A leucine sits in one of the target's loops, just past a run of acidic residues and just before a proline, a greasy side chain in largely polar company. It belongs to a protein from unclassified Bacteroidota, annotated as containing the C-terminal domain of the gliding motility-associated protein GldM, and the binder is a nanobody. Nothing here is measured: the structures are computed, and each change in binding is a model's prediction.

The target, possibly one domain of the full protein, is: MPNIKWSILIFVCLFGRITNAQVKLHADSSYVQDGALVLSFTLSNKTSFDKTVLMDSRKTLYQINSSGLDSIMHQNAPQNVILFMDKNGIIEEETERCDDQLPQINERKLNRGDKYLLNFETRCLSESVLKQLNSGKRLRYKMYILYIENGIIHSVETPLIKLRVTKPAFH

The starting nanobody is: QVQLVETGGGLVQPGGSLRLSCTASGFTITNRAMTWYRQAPGKQRELVAVIITIVDSTNYTDSVRGRFTISRDNTKNMVYLQMNSLKPEDTAVYYCNVPNYRSWGQGTQVTVSS

Folding the sequences together gives this model.
């Protein structure tokens, strides 16, 4: 069993080695609507097993910095978070929370071979991220889903993604 | 306002037992991850146990597995930590919390000494 101390990489390495198959997270699209950044992802169960996992069922993403990401991995609890980067690296600016929404954790079935479309709104983005979104500067991000299967926390993440904001048409 | 209040600490001999309680207010513990942490003098706060309250899924740090049991009572909005076979290394202030909540209660002192 993994020892929950300081390293996110320890959890990822221990889970993925034997099956050569995994749960994957793919970034699909992004746009701004009503002052919120909306992101779409596909979660794929590429393993040969049906899974029941515990996931944060909210449709919101919170911006996180490096120390915050390490802290939530240490908490061993499901959450959905996003980390932004610019030309200077990871945006470490602390965010003020607009509300104190706690994760809501529910069971989710991930049937073998299936794909699941996930849509998220980001909340309480830092001033630096908002400024760069509004000016069209090159932002990049990684999105993380932390979930529990059989009492073990797992992390699935996107690669580093170049954020492409498409202005919304009339709805 | 979210509050978490820890009680039940005390002085106990090695091999003894204690039961800690965490009373939550300002939110319900249902459909949450609820956690116990501890902080020994001069050390960083470390995770002890977690419970996912919708299904009673539990996990523990290796040093307490098999000795400590996290549980909950949704009706009373409380989380518990039953600590058995206590060792001097378990001496710490114990805190309960919930993910993404940055405030900590005062904790409850557990001292294991002969």
């Amino acid at each position: 069993m993994p020892n929950i101390k300081w390293s996110i990489l320890i959890f990822v390495c221990l889970f993925g080695r034997i099956t050569n198959a995994q749960v994957k997270l793919h970034a699909d699209s992004s746009y701004v609507q009503d002052g919120a950044l909306v992101l779409s992802f596909t979660l794929s169960n590429k393993t040969s097993f049906d899974k029941t996992v515990l996931m944060d069922s909210r449709k919101t993403l919170y911006q996180i910095n490096s120390s915050g990401l390490d802290s939530i991995m240490h908490q061993n609890a499901p959450q959905n978070v996003i980390l932004f980067m610019d030309k200077n690296g990871i945006i470490e600016e602390e965010t003020e929370r607009c509300d104190d929404q706690l994760p809501q954790i529910n069971e989710r079935k991930l049937n073998r071979g299936d794909k699941y479309l996930l849509n998220f709104e980001t909340r309480c983005l830092s001033e630096s991220v908002l400024k760069q979104l509004n000016s069209g500067k090159r932002l990049r991000y990684k999105m993380y889903i932390l979930y529990i299967e059989n009492g073990i926390i797992h992390s699935v993440e996107t690669p580093l993604i170049k954020l492409r904001v498409t202005k919304p048409a009339f709805h | 306002q979210v509050q978490l209040v820890e009680t039940g600490g005390g002085l106990v001999q090695p091999g003894g037992s204690l039961r800690l309680s965490c009373t939550a207010s300002g939110f319900t513990i249902t459909n949450r991850a609820m956690t116990w942490y501890r902080q020994a003098p001069g050390k960083q706060r470390e995770l002890v146990a977690v419970i996912i309250t919708i299904v009673d899924s539990t996990n523990y740090t290796d040093s307490v597995r098999g000795r400590f049991t996290i549980s909950r009572d949704n009706t009373k909005n409380m989380v518990y930590l039953q600590m058995n076979s206590l060792k001097p290394e378990d001496t710490a202030v114990y805190y309960c919390n919930v993910p993404n909540y940055r405030s900590w209660g005062q904790g409850t002192q557990v001292t294991v000494s002969s």

Numbering runs sequentially along each chain and follows no antibody scheme. Each variant is made from the working design, the best so far, and compared with it.

When it comes to P to W at position 99, in CDR3, predicted binding gets worse. The model cannot place the nanobody reliably with either residue, so there are no contacts to explain the drop. The starting sequence remains the working design.

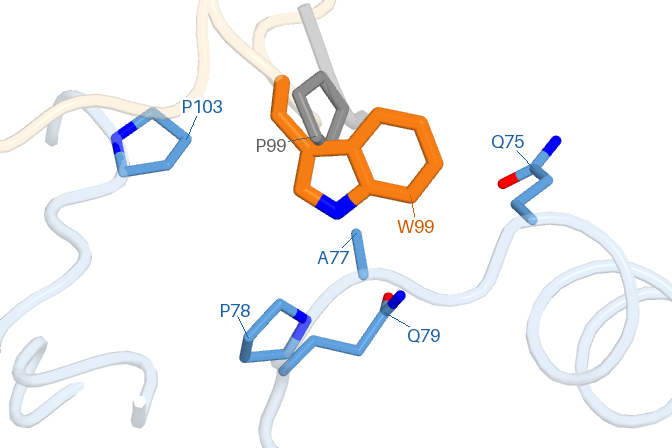
P to W at position 99 near target Q75, A77 and Q79, with the old side chain in gray, the new one in orange and target residues in blue. Each close-up shows one of several predicted models, with close polar atoms joined by dashes; the discussion ignores those that don't recur across predictions.

The next variant has V to N at position 50, in CDR2, and its computed binding is stronger than the working design's. With valine the docking is uncertain, whereas with asparagine the nanobody finds a position, the new side chain just grazing target Q75 and N76. An amide plausibly suits these polar neighbours better than a branched hydrocarbon, though so light a touch is thin evidence. N50 is carried forward.

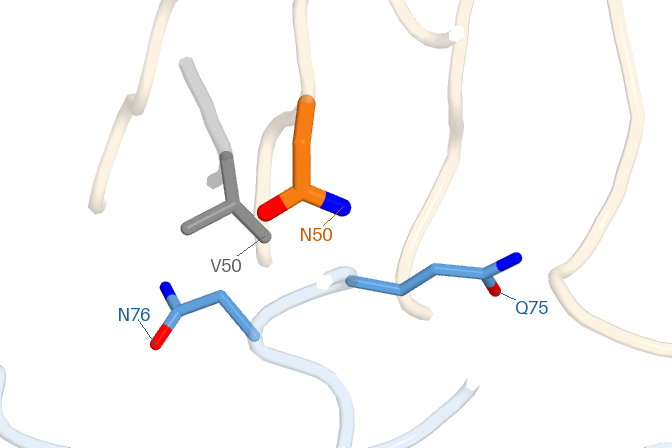
V to N at position 50, with target Q75 and N76.

With I to W at position 52, also in CDR2, the nanobody is predicted to be a far weaker binder. The isoleucine rests against target I105 and I148, and with tryptophan the model no longer settles on a complex. The patch is hydrophobic, so I suspect the trouble is the size of the indole. I52 stays.

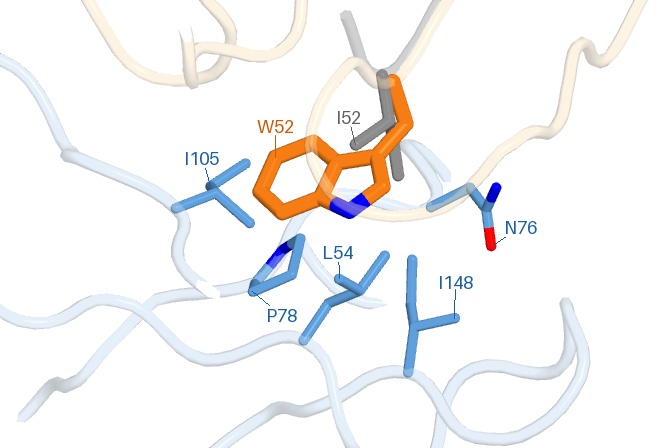
I to W at position 52, laid onto the earlier design's pose, with target L54, P78, I105 and I148.

For P to L at position 99, modelled binding improves. The proline lies against target Q75 and A77, while the leucine meets Q79. Elsewhere, binder N59 gains a hydrogen bond to the backbone of target H74, and binder N100 reaches target Y62. In exchange, the nanobody loses R32's bond to the target L102 backbone, A33's contact with target A77 and I52's with target I148. Trading the rigid proline for a flexible, medium-sized residue may let CDR3 reseat, in a way the bulkier tryptophan perhaps cannot. L99 joins the working design.

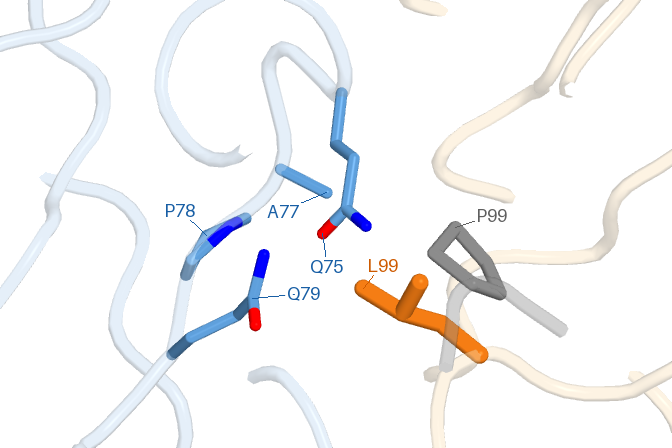
P to L at position 99, with target Q75, A77, P78 and Q79.

A variant combining T to L at position 58 with V to W at position 98 has far weaker predicted binding than the working design. Binder T58 has no lasting contact with the target, but V98, in CDR3, sits against that loop leucine, target L102, and its neighbour P103. The variant cannot be docked with confidence. Crowding at 98 is a reasonable guess, but the replacements are not tested separately, and neither is kept.

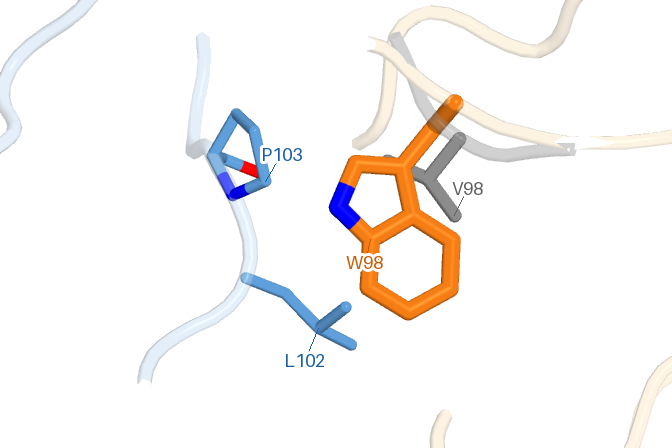
V to W at position 98, laid onto the earlier design's pose, with target L102 and P103.

Replacing N with L at position 59, at the end of CDR2, is expected to weaken binding greatly. The asparagine hydrogen-bonds to the backbone of target H74 and touches N76. Leucine lies against target Q75 and N76 but has no polar group to make that bond. Binder N50 also loses the hydrogen bond it makes in the working design to the target Q75 backbone, N100 leaves target Y62, and L99 shifts from target Q79 to A77. The amide at 59 probably helps hold this edge in register, and it stays.

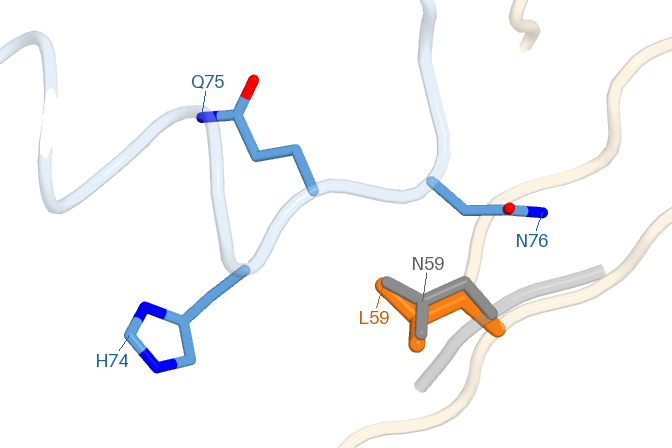
N to L at position 59, with target H74, Q75 and N76.

Turning to I to V at position 52 together with S to M at position 57, predicted binding gets far better. I52, by now against target L54 and I105, gives way to a valine that meets A77, P78 and I148. S57 has no consistent partner, while methionine stretches across target N76, I148, G151 and I152. Binder V2, I54 and N59 also pick up target L102, L54 and Q75, respectively. The nanobody gives up N31's hydrogen bond to target N106, L99's contact with target Q79 and R102's with target R97. A smaller residue at 52 and a long, pliable one at 57 seem to fit this largely nonpolar surface more closely, although the credit cannot be divided. Both enter the working design.

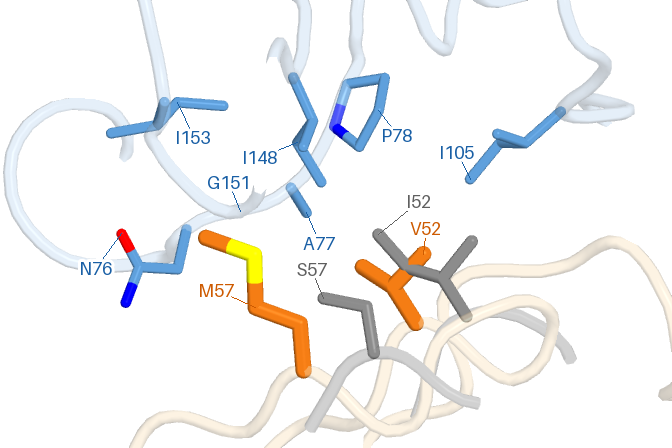
I to V at position 52 and S to M at position 57, with target N76, A77, P78, I105, I148 and G151.

In the variant with R to D at position 32, in CDR1, computed binding falls far below the working design's. The arginine is close to target R58, so on charge alone an acid looks attractive. But it also lies along target L102 and hydrogen-bonds to the P103 backbone, whereas the short aspartate only brushes P103, Q104 and I105. Arginine's reach and its hydrogen bond apparently outweigh the repulsion, and R32 is retained.

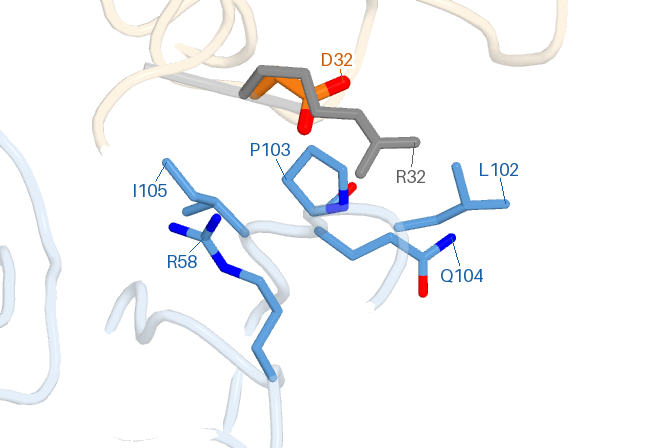
R to D at position 32, with target R58, L102, P103, Q104 and I105.

Carrying both N to V at position 31 and A to Y at position 33, the nanobody is modelled as a much weaker binder. N31 leans on target Q104 and makes a backbone-to-backbone hydrogen bond with I105, while A33 only skims target A77 and I105. The variant has no dependable placement. Valine could in principle keep a main-chain bond, and tyrosine may need more room than alanine leaves, but either could be responsible. Both are dropped.

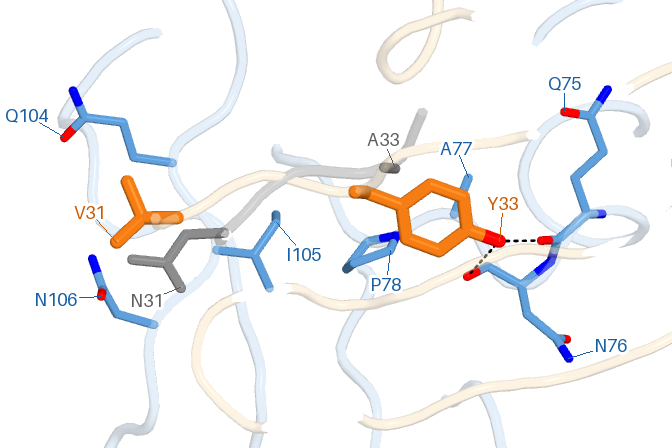
N to V at position 31 and A to Y at position 33, with target A77, Q104, I105 and N106.

With S to M at position 103, at the end of CDR3, predicted binding stays about where it was. The serine has no regular contact. Methionine reaches target R97 and D99, and binder R102 also meets R97. A nonpolar chain laid against charged residues probably buries little of value, and the working design keeps S103.

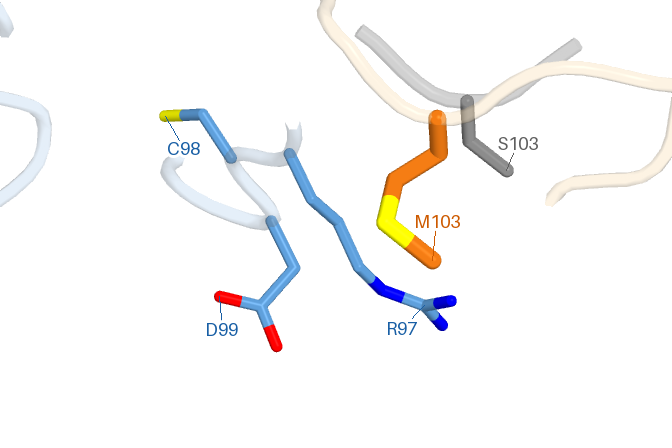
S to M at position 103, with target R97, C98 and D99.

Next is N to G at position 50, whose modelled binding is on par with the working design's. Glycine gives up the asparagine's hydrogen bond to the target Q75 backbone and makes no persistent contact. Binder N59, however, moves its own bond from the target H74 backbone to that of Q75, while still touching H74. That may compensate, and it suggests the bond from position 50 is dispensable. With no gain, N50 remains.

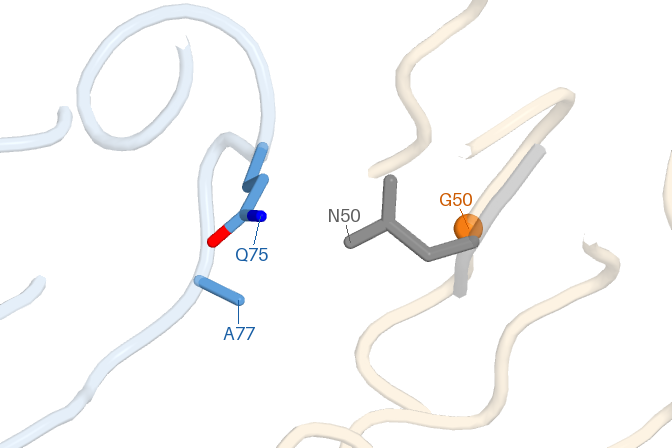
N to G at position 50, with target Q75 and A77.

The pairing of R to L at position 32 with R to L at position 102 is predicted to make a far weaker binder. Both leucines touch target L102, but the arginines' hydrogen bonds are gone, from binder R32 to the target P103 backbone and from binder R102 to the target Q63 backbone. Binder N31 and Y37 gain bonds to target N106 and Q75, and V52 trades target P78 for I105, while V2 leaves target L102 and N59 leaves target Q75. Hydrophobic cover seems a poor exchange for these backbone anchors, though I cannot say which loss matters more. Both arginines stay.

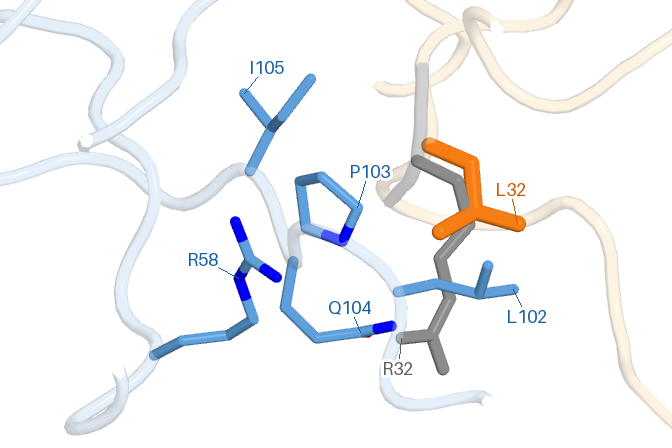
R to L at position 32, with target R58, L102, P103, Q104 and I105.

As for N to W at position 50, computed binding gets far worse. Tryptophan still hydrogen-bonds to the target Q75 backbone and adds contact with N76 and A77. Its neighbours pay for that: binder V52 moves from target A77 to I105, M57 leaves target N76, and N59 loses its bond to the target H74 backbone. The ring probably takes up space the rest of CDR2 needs, and it is not kept.

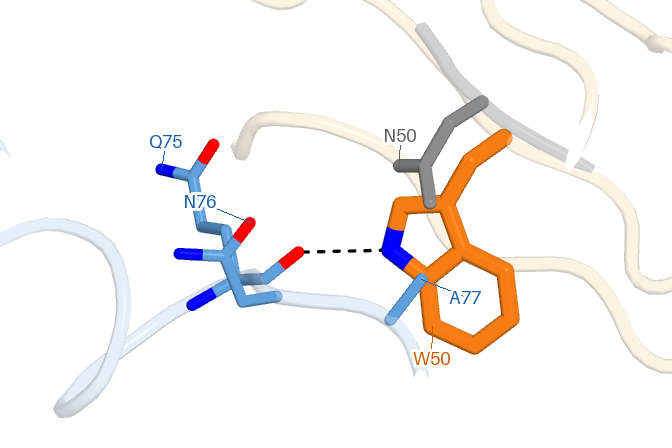
N to W at position 50, with target Q75, N76 and A77.

The variant with N to V at position 100, in CDR3, is expected to bind far more weakly than the working design. The asparagine rests on target Y62 and hydrogen-bonds to Q79. Valine's side chain cannot make that bond, and the docking becomes uncertain. I read N100 as a polar anchor, and it stays.

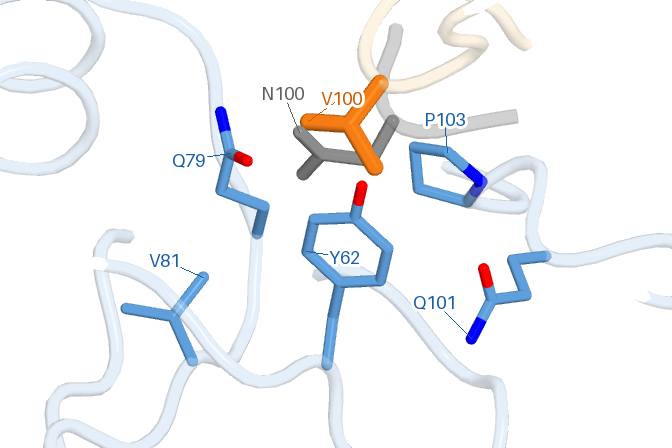
N to V at position 100, with target Y62, Q79 and V81.

With N to S at position 50, the nanobody is a weaker binder in the prediction. Serine preserves the hydrogen bond to the target Q75 backbone, yet binder V52 loses target P78 and N59 loses target Q75. Since glycine holds level without that bond, neither the bond nor size alone explains this position, and the effect on neighbouring residues may matter more. N50 is retained.

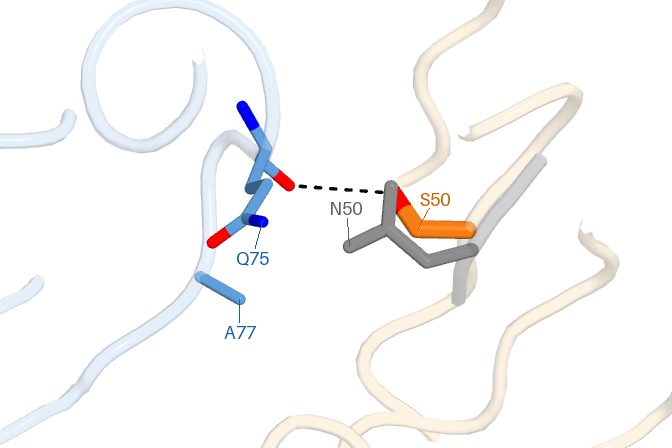
N to S at position 50, with target Q75 and A77.

When the replacement is R to S at position 32, modelled binding gets worse. Serine only grazes target P103 and I105, without arginine's contact with L102 or its bond to the P103 backbone. Binder V2, F27 and V98 all lose target L102 as well, although F27 finds target P103, and L99 gains target Q79 and a hydrogen bond from its backbone to target R58. Arginine may help organize the cluster around the loop leucine, which would fit the aspartate and leucine variants too. R32 stays.

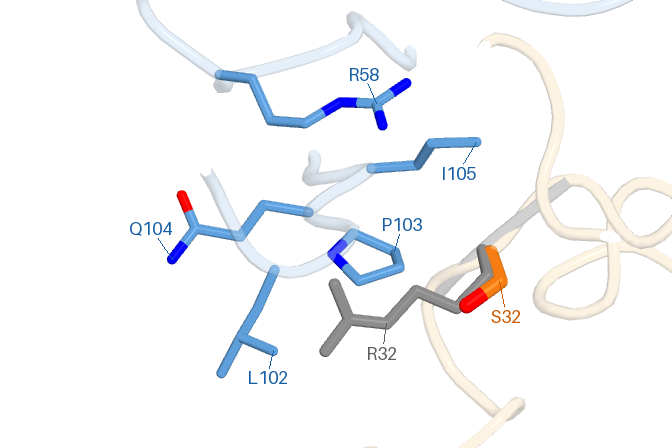
R to S at position 32, with target R58, L102, P103, Q104 and I105.

The best design overall carries V to N at position 50, I to V at 52, S to M at 57 and P to L at 99. Its predicted binding is far better than the start's, although the model is only moderately confident of the interface.

Its sequence is: QVQLVETGGGLVQPGGSLRLSCTASGFTITNRAMTWYRQAPGKQRELVANIVTIVDMTNYTDSVRGRFTISRDNTKNMVYLQMNSLKPEDTAVYYCNVLNYRSWGQGTQVTVSS

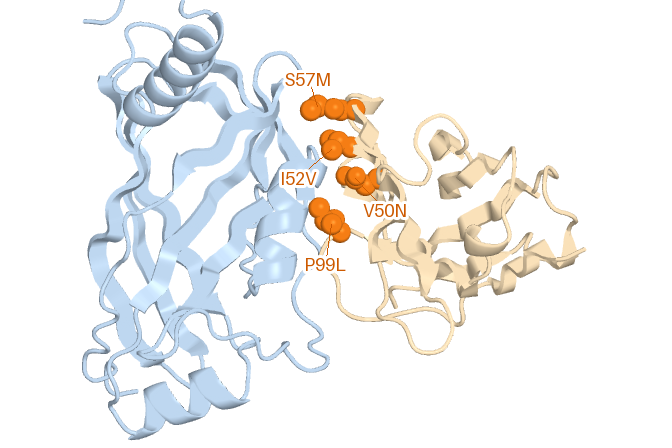
The whole final complex, with the target in pale blue, the binder in pale orange and the side chains that differ from the start as orange spheres.

For this target, the predictions favor enclosing its L102 with binder V2, F27, V98, Y101 and the long arm of R32, with arginine preferred at 32 despite nearby target R58. They favor aliphatic side chains in CDR2: a compact V52 against target A77, P78 and I148, a long M57 reaching I148, G151 and I152, and I54 and V55 against target L54. Leucine is the preferred residue at 99, where it ends up beside target Q75, as does framework L47.

Around these contacts they favor hydrogen bonds, from binder R32, N59 and R102 to the target backbone at P103, H74 and Q63, from binder N100 to target Q79, and between the main chains of binder N31 and target I105. Position 50 does best with asparagine or glycine. The things to avoid are tryptophan at 50, 52 or 99, short side chains at 32, and hydrocarbons in place of the amides at 59 and 100. Large aromatics at 33 and 98 and the loss of binder R102 are also suspect, though each is tested only alongside another replacement.